Biochemist: The target is copper resistance protein C from Idiomarinaceae: MKNLLKVALGAAMLLSISAHAHDELISSTPGDGTLLTASPSQIKLTFSGEVRLISVELLSDSGDTQALDFTMSRTAQAVKEIPVADDLSAGTYTVEWRAMSSDSHRMSGAFSFEVK

The starting antibody Fv, numbered sequentially along each chain, is: VH: QVQLVQSGAEVKKPGSSVKVSCKASGGSFDSFAIGWVRQAPGQGLEWVGSVVPIFGTANYARKFQGRVTITADKSSNIAYMELTSLRFEDTAVYYCAREPVEPGEGGVIIEGDYMDVWGQGTTVTVSS VL: QSALTQPPSASGSPGQSVTISCTGTYNDIGKGDFVSWYQQHAGKVPKLMIFEVSKRPSGVPDRFSGSKSGNTASLTVSGLQAEDEADYYCSSLDTEEDEIVFGGGTKLTVL

Structure prediction before any mutation:
Amino acid sequence: MKNLLKVALGAAMLLSISAHAHDELISSTPGDGTLLTASPSQIKLTFSGEVRLISVELLSDSGDTQALDFTMSRTAQAVKEIPVADDLSAGTYTVEWRAMSSDSHRMSGAFSFEVK
Amino acid sequence: QVQLVQSGAEVKKPGSSVKVSCKASGGSFDSFAIGWVRQAPGQGLEWVGSVVPIFGTANYARKFQGRVTITADKSSNIAYMELTSLRFEDTAVYYCAREPVEPGEGGVIIEGDYMDVWGQGTTVTVSS
Amino acid sequence: QSALTQPPSASGSPGQSVTISCTGTYNDIGKGDFVSWYQQHAGKVPKLMIFEVSKRPSGVPDRFSGSKSGNTASLTVSGLQAEDEADYYCSSLDTEEDEIVFGGGTKLTVL
């Protein structure tokens, strides 16, 4: 997005700072902390690099697992779309995920959204 | 300093289940993962699985898939490993160990994949 | 069978150096830097000696060193002392299967 990112091309200083930025979840759909007026049809995860998504779980407020049509691929991807099997009722939901980063570190994270 | 204290020895019949506990003290359970490693008499170390307590996500060696459940209770700082359908070859010392993590951007946890603090071990004996 | 191959035994005299090998595959040793080494004295719990191929935890003497080349990792114990007599296990992450794997162990004898 911003032209300021090209500043990093000319310097070896990247190894001191950019290590944290390479293996983050850049965005999700639904986004973290968002309120939806309808049940989402899928969870979309976008990472800063190509990762291998190992697991993803969708949990209700009560901790009940909601069905996802997820199949682990051994191919690294920066974007993964995971269909939600059944419509979600109103409530707060947490997505928990695990991935293998582009530099082969195990990563995990979570985010939440709400359905009206 | 983080310390890991495990539940006491167990003697079990074949076909039964065992649940071993691992209590962490001296550190936040949110700041590391807990791995489980077993050692049969006279044998080497074998990874059983791990849990990331802040998220509750677990990962199991394929050998134990379907027979093991690893959980964590953040409020009590206790992790558990339950192994079902016990066999004679499950006789072993079961260790819990801390797997250090690094924080990443946006609340991501990056696992170190090594074990720097070990519990004292829990002997599980399966005999008829 | 162990995922990583170690010699079953190694030996040296006090003051000498001993190197213990740990051979795996590209997916567990060659690709990433996740090799660890554990020392276990008889009847004791394992102790981390080396992590991330070559790093030493605080309190581990610098006569313990680690390295790797290709799909083989090595633990070198220099200035061998009687208390170094123990079993040594390598470990790594299998990045394809997302599992921690161990070698079969090496019994180090100080002569």
């Amino acid at each position: 997005m911003k032209n300021l990112l090209k500043v990093a091309l000319g310097a070896a200083m990247l190894l001191s700072i950019s290590a944290h930025a390479h293996d983050e979840l850049i965005s999700s759909t639904p986004g973290d902390g968002t309120l939806l007026t309808a049940s989402p049809s899928q969870i979309k995860l976008t990472f800063s690099g190509e990762v291998r998504l190992i697991s993803v779980e969708l949990l209700s407020d009560s901790g009940d697992t909601q069905a996802l049509d997820f199949t682990m691929s051994r191919t690294a991807q920066a974007v993964k779309e995971i269909p939600v099997a059944d419509d979600l009722s109103a409530g707060t939901y947490t997505v928990e995920w695990r991935a293998m980063s582009s530099d082969s570190h195990r990563m995990s994270g979570a985010f939440s959204f709400e359905v009206k | 300093q983080v310390q890991l204290v495990q539940s006491g020895a167990e003697v079990k019949k074949p076909g039964s289940s065992v649940k071993v506990s691992c209590k962490a003290s001296g550190g936040s359970f949110d700041s590391f993962a807990i791995g489980w490693v077993r050692q049969a008499p006279g044998q080497g170390l074998e990874w059983v699985g791990s849990v990331v307590p802040i998220f509750g996500t677990a990962n199991y060696a394929r050998k134990f898939q379907g027979r093991v459940t690893i959980t964590a209770d953040k409020s009590s700082n206790i992790a558990y490993m339950e192994l079902t359908s016990l066999r004679f070859e499950d006789t072993a010392v079961y260790y819990c160990a801390r797997e250090p993590v690094e924080p990443g951007e946006g609340g991501v946890i990056i696992e170190g994949d090594y074990m720097d603090v070990w519990g004292q071990g829990t002997t599980v004996t399966v005999s008829s | 069978q162990s995922a990583l191959t170690q010699p079953p035994s190694a030996s040296g005299s006090p003051g000498q150096s001993v190197t213990i090998s740990c051979t795996g595959t590209y997916n567990d040793i060659g690709k990433g830097d996740f090799v660890s080494w554990y020392q276990q004295h008889a009847g004791k719990v394992p102790k981390l000696m080396i992590f991330e191929v070559s790093k030493r935890p605080s309190g581990v003497p610098d006569r313990f060193s680690g390295s790797k080349s290709g799909n083989t990792a090595s633990l070198t114990v220099s200035g061998l002392q009687a208390e170094d007599e123990a079993d040594y296990y390598c470990s790594s992450l299998d990045t394809e299967e997302d599992e921690i794997v161990f070698g079969g162990g090496t019994k180090l004898t100080v002569l």

Structural biologist: All structures and effects on binding here are computed predictions, not measurements.

Biochemist: How does heavy I110N + light L93M + light T95N + light D98T fare?

Structural biologist: It is predicted to be deleterious. Light D98 forms salt bridges with target R98 and R106, and threonine loses both. Heavy N110 hydrogen-bonds to target H105 but gives up isoleucine's contact with target M107. The lost charge pairing is a plausible cause, though the four edits can't be separated.

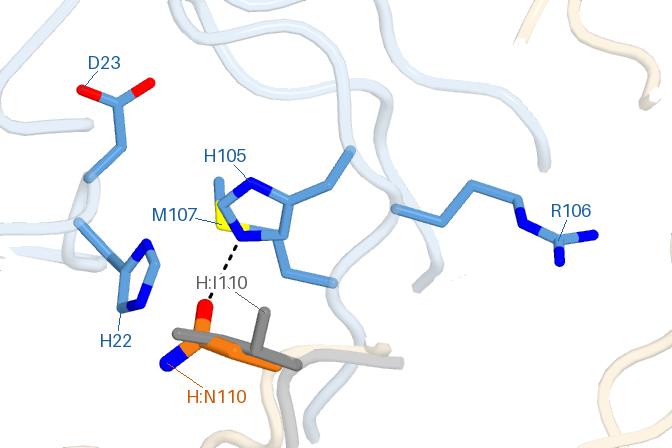
Heavy I110N near target H22, H105 and M107, with the old side chain gray, the new one orange and target residues blue. Here and below, any dashes link polar atoms that lie close in one sampled model; some don't hold up in repeat predictions, and the text doesn't count them.

Biochemist: What about heavy E99R + heavy G107R + light E96M + light D98K?

Structural biologist: A large predicted loss, with no reliable placement of the antibody. In the parent sequence, heavy E99 pairs with target R106, light E96 with target R74, and light D98 with target R98 and R106. Removing those acids while adding positive charges probably makes this arginine-rich surface repulsive.

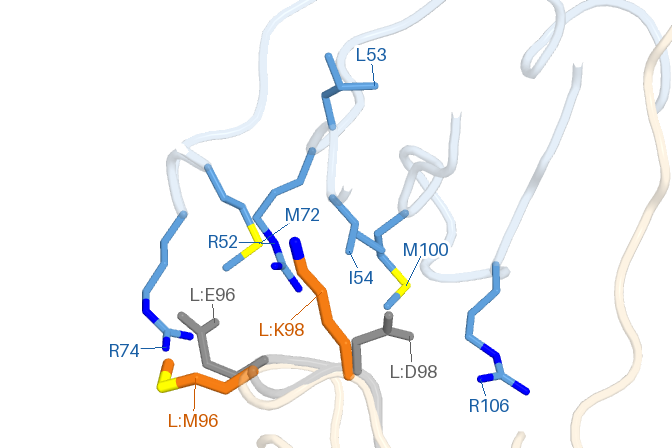
Light D98K + light E96M, overlaid on the parent pose, near target R52, I54, R74, M100 and R106.

Biochemist: And heavy F55I + heavy E105R?

Structural biologist: This mutant is predicted to boost binding and becomes the parent sequence. Heavy E105 sits near another acid, target E24, and arginine keeps the contact while presumably relieving the repulsion. Heavy I55 touches only target G109, whereas phenylalanine spans target S108 to A110. Either edit could contribute.

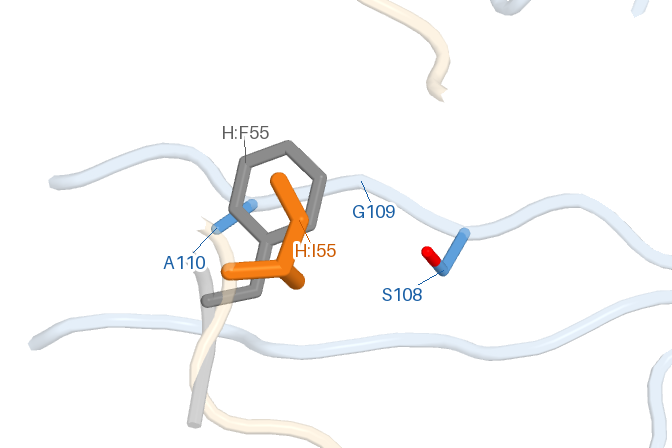
Heavy F55I beside target S108, G109 and A110, with the old binder overlaid on the new pose.

Biochemist: What does heavy G107F + light F51R do?

Structural biologist: It is predicted to be neutral, so it isn't kept. Heavy F107 rests against target E24, W97 and M107, but the antibody shifts, and heavy V108 loses target E24 and W97. The ring may simply replace its neighbor's contacts. Light 51, in the framework, has no consistent contact either way.

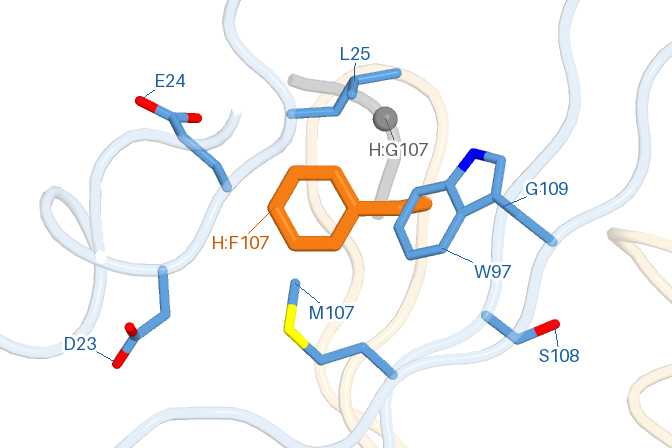
Heavy G107F among target E24, W97, M107 and S108.

Biochemist: How about heavy V108N + light D98W?

Structural biologist: It scores below the parent sequence. Heavy N108 gains a hydrogen bond to the backbone of target L25 but loses target M107. Light W98 spreads over more surface, at the cost of the salt bridge to target R98. The new contacts apparently don't repay the loss of a hydrophobic side chain and an acid.

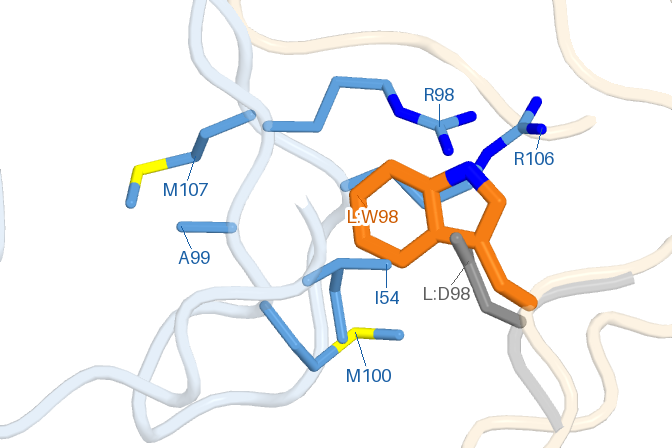
Light D98W with target I54, R98, A99, M100 and R106.

Biochemist: And heavy I109N + light F34Y + light E96Q + light I100G?

Structural biologist: Together they are predicted to diminish binding. Heavy 109 keeps its backbone pairing with target S108, and light Y34 adds a hydrogen bond to the backbone of target R106. However, heavy I110 comes off target H105, light T95 off target S104, and light D98 off target M100. Looser packing may outweigh the added polar bonds.

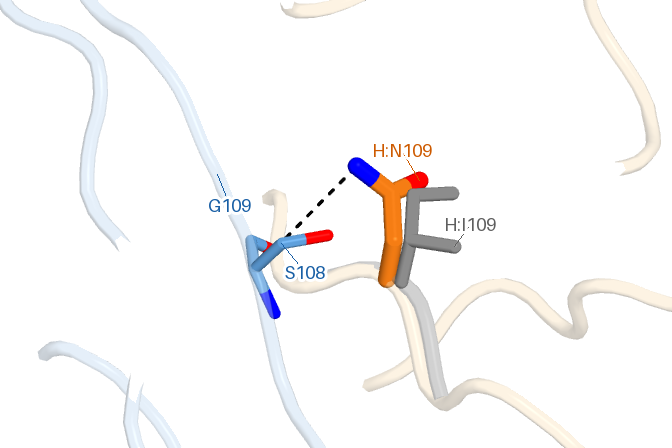
Heavy I109N beside target S108 and G109.

Biochemist: What happens with heavy I55T + heavy A58L?

Structural biologist: Predicted binding is about unchanged, and the parent sequence stays. In CDR-H2, heavy T55 gains a hydrogen bond to target S108, while heavy 58 loses its backbone bond to target R98. Light E97 also loses its salt bridge to target R74, so gains and losses may cancel.

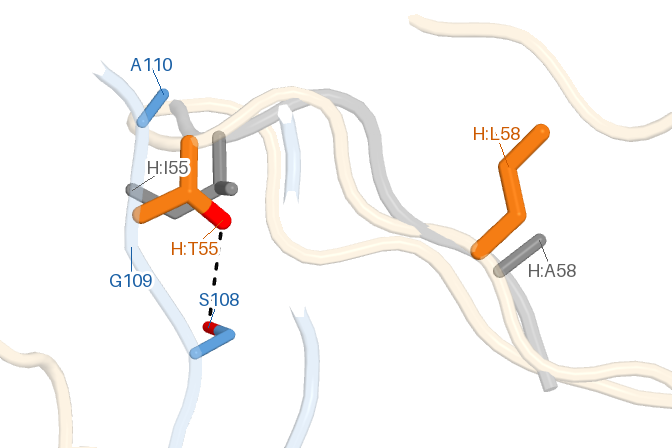
Heavy I55T + heavy A58L, shown with target S108, G109 and A110.

Biochemist: And heavy Q111 in place of glutamate, as part of heavy E111Q + light D98E?

Structural biologist: A predicted gain, and both edits carry forward. Heavy Q111 gives up a salt bridge to target R106 but retains the backbone pairing and packing. In a shifted pose, the longer light E98 keeps the bridge to target R98 and lies against target I54 and R106 as well as M100. That reach may help, but neither edit is tested alone.

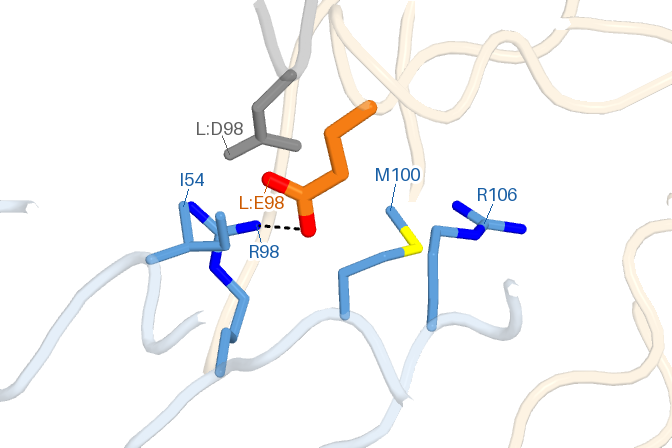
Light D98E among target I54, R98, M100 and R106.

Biochemist: What about light F34M + light I100L?

Structural biologist: It scores level with the parent sequence and is set aside. Light M34 covers target H105 as phenylalanine does, suggesting that a ring isn't essential there. Light L100 only grazes target R106, which isoleucine rests against, and the antibody moves without evident cost.

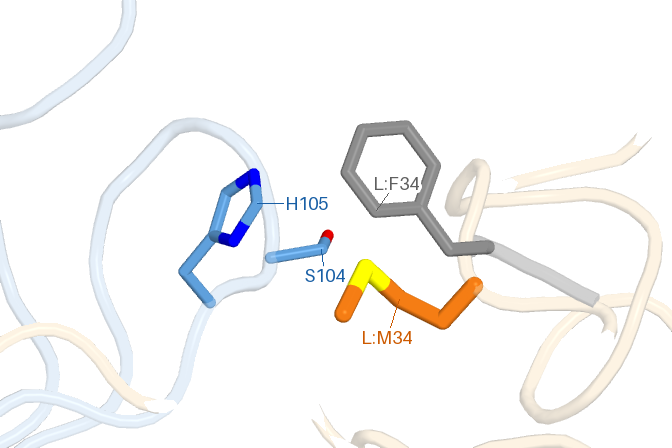
Light F34M near target S104 and H105, with the old binder overlaid on the new pose.

Biochemist: And light K31R + light T95I?

Structural biologist: Predicted to be neutral, so neither is retained. Light 31 only skims target S104 with either side chain. Although the pose moves, light I95 keeps threonine's contacts with target R52, M100 and S104. The bond to target R52 uses the antibody's backbone, which may explain the tolerance.

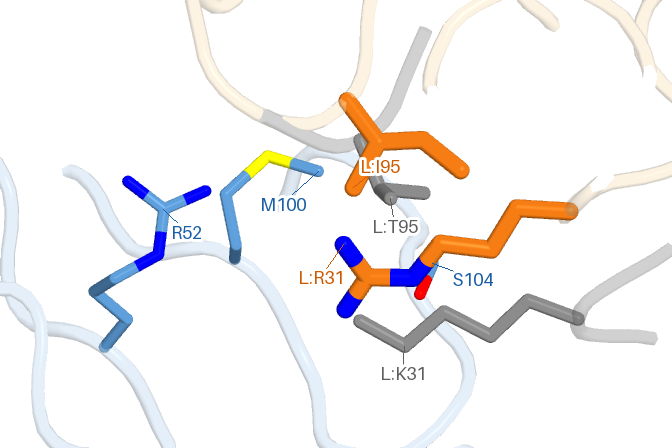
Light T95I + light K31R with target R52, M100 and S104.

Biochemist: How does heavy I55N + heavy E102K + light D33S + light S58N do?

Structural biologist: It is predicted to be beneficial and becomes the parent sequence. The antibody shifts, and heavy N55 and T57 both hydrogen-bond to target S108, where heavy I55 offers only packing. The other three edited residues make little or no contact. The new bonds are a tempting explanation, but the change in charge could matter too.

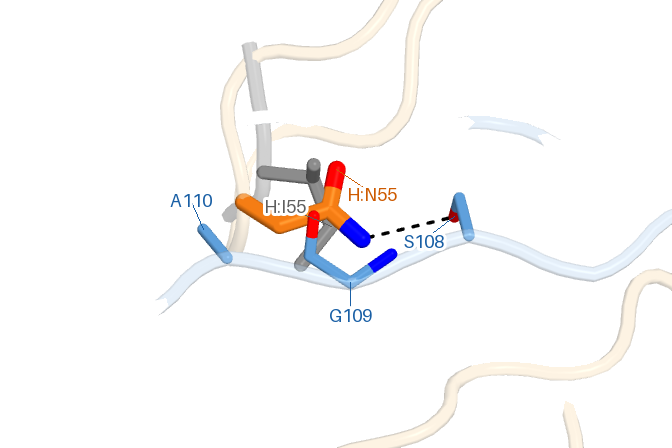
Heavy I55N beside target S108, G109 and A110.

Biochemist: What about heavy I110L + light E98R?

Structural biologist: That is a predicted loss. Light R98 still lies on target I54 and M100, but brings a positive charge near target R52, which is probably unfavorable. Heavy L110 contacts target M107 instead of H105, so the altered side-chain shape may also cost something.

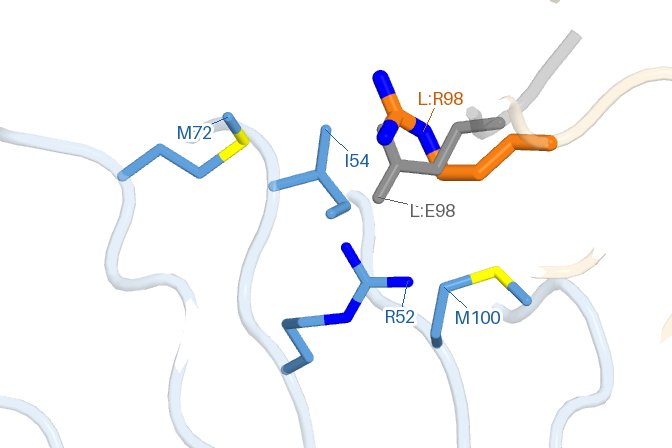
Light E98R near target R52, I54, M72 and M100.

Biochemist: And heavy G56S + light G32K?

Structural biologist: No real change in predicted binding, so the parent sequence stands. Heavy 56 brushes target E96 before and after, and light K32 only just reaches target D103 and S104. Both seem too peripheral to matter much.

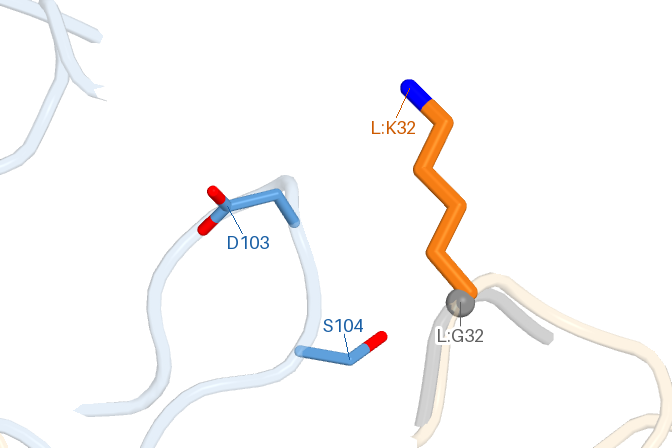
Light G32K near target D103 and S104.

Biochemist: What does heavy N55F + heavy Q111E + light S33N + light E96D give?

Structural biologist: It scores far below the parent sequence. Heavy E111 and light D96 gain salt bridges to target R106 and R74, respectively. Yet heavy 55 and T57 lose their hydrogen bonds to target S108, and heavy S50 loses its bond to target R106. Light 33 stays marginal. The lost bonds may matter more than the added bridges, though no single edit can be blamed.

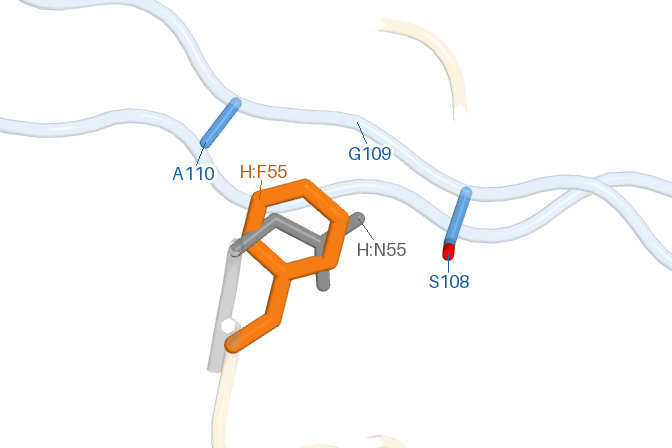
Heavy N55F beside target S108, G109 and A110.

Biochemist: And heavy E99R + heavy G107D + heavy I109F + light T95V?

Structural biologist: It is predicted to diminish binding sharply, leaving no trustworthy pose to inspect. In the parent sequence, heavy E99 pairs with target R106, and an arginine there would probably be repelled. Both mutants carrying heavy E99R fare very poorly, which is suggestive, but each has three other edits.

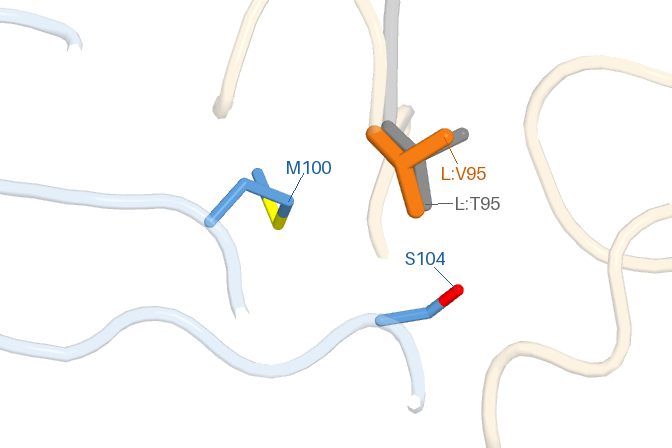
Light T95V, overlaid on the parent pose, near target M100 and S104.

Biochemist: How about heavy D113N + light G32K?

Structural biologist: This pair is predicted to be neutral and isn't adopted. Heavy N113 replaces a salt bridge to target R106 with a hydrogen bond, while light K32 stays at the rim. A neutral polar partner seems sufficient here, perhaps because heavy E99 still supplies a countercharge.

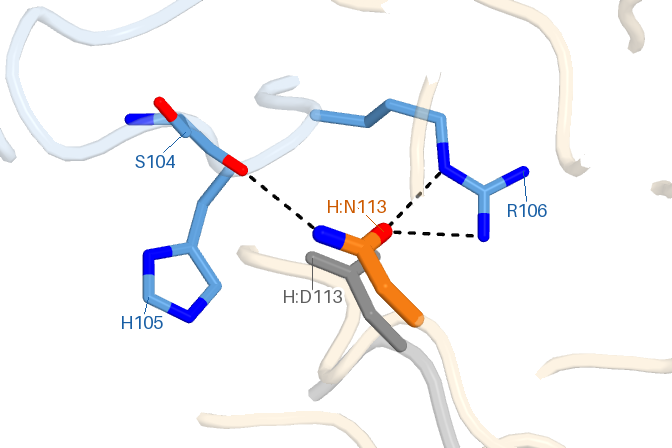
Heavy D113N with target S104, H105 and R106.

Biochemist: And heavy G112S + light G32K?

Structural biologist: It scores about the same as the parent sequence, which stays. Heavy S112 gains a backbone hydrogen bond to target R106 as heavy N59 loses its own bond to that arginine, possibly an even trade. Light K32 now rests on target D103 without apparent benefit.

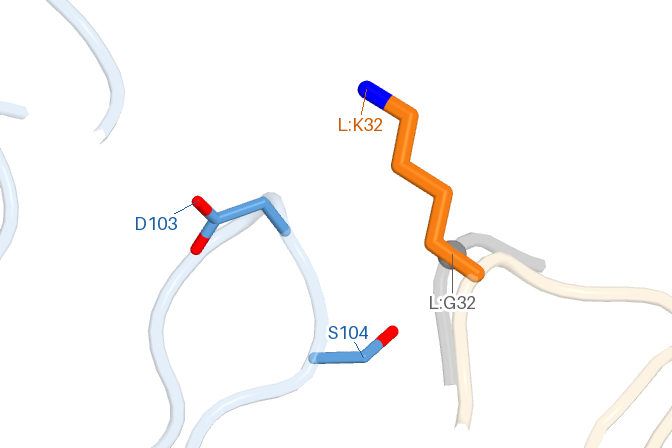
Light G32K shown with target D103 and S104.

Biochemist: Which design comes out best overall?

Structural biologist: The one with heavy F55N + heavy E102K + heavy E105R + heavy E111Q + light D33S + light S58N + light D98E, relative to the start. It scores far above the starting design, and its interface is confidently predicted.

Its sequence is: VH: QVQLVQSGAEVKKPGSSVKVSCKASGGSFDSFAIGWVRQAPGQGLEWVGSVVPINGTANYARKFQGRVTITADKSSNIAYMELTSLRFEDTAVYYCAREPVKPGRGGVIIQGDYMDVWGQGTTVTVSS VL: QSALTQPPSASGSPGQSVTISCTGTYNDIGKGSFVSWYQQHAGKVPKLMIFEVSKRPNGVPDRFSGSKSGNTASLTVSGLQAEDEADYYCSSLDTEEEEIVFGGGTKLTVL

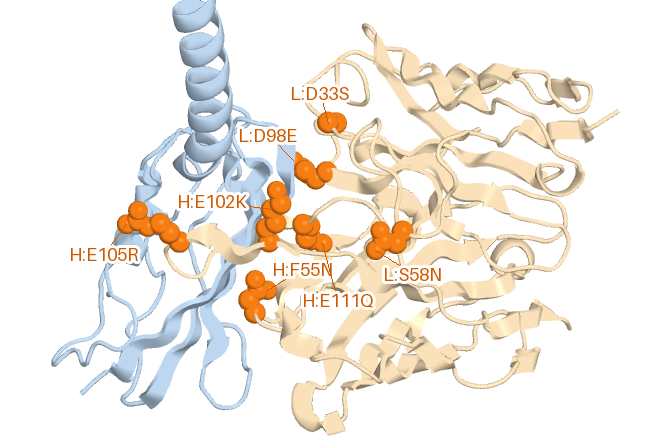
The whole final complex, with the target pale blue, the binder pale orange and side chains that differ from the start as orange spheres.

Biochemist: So what does this target want from a binder?

Structural biologist: The predictions favor a CDR-H3 that pairs with a target strand, backbone to backbone: heavy I109 with target S108, and heavy Q111 with target R106. That arginine is the hub, meeting the acids heavy E99 and D113, hydrogen bonds from heavy S50 and N59, and packing from light L93 and I100. Not every partner needs a charge, since glutamine suits heavy 111 and asparagine is tolerated at heavy 113.

Around it, they favor hydrophobic side chains: heavy V108 on target W97 and M107, and heavy I110 and light F34 on target H105. The best design also has small polar residues at heavy 55 and 57 for target S108, heavy R105 in a salt bridge with target E24, and glutamate at light 98 over target I54 and M100.

They disfavor positive charge at heavy 99 or light 98, losing the acid at light 98, and trading hydrophobic packing in CDR-H3 for extra hydrogen bonds. Because every mutant combines edits, each of these preferences remains an inference.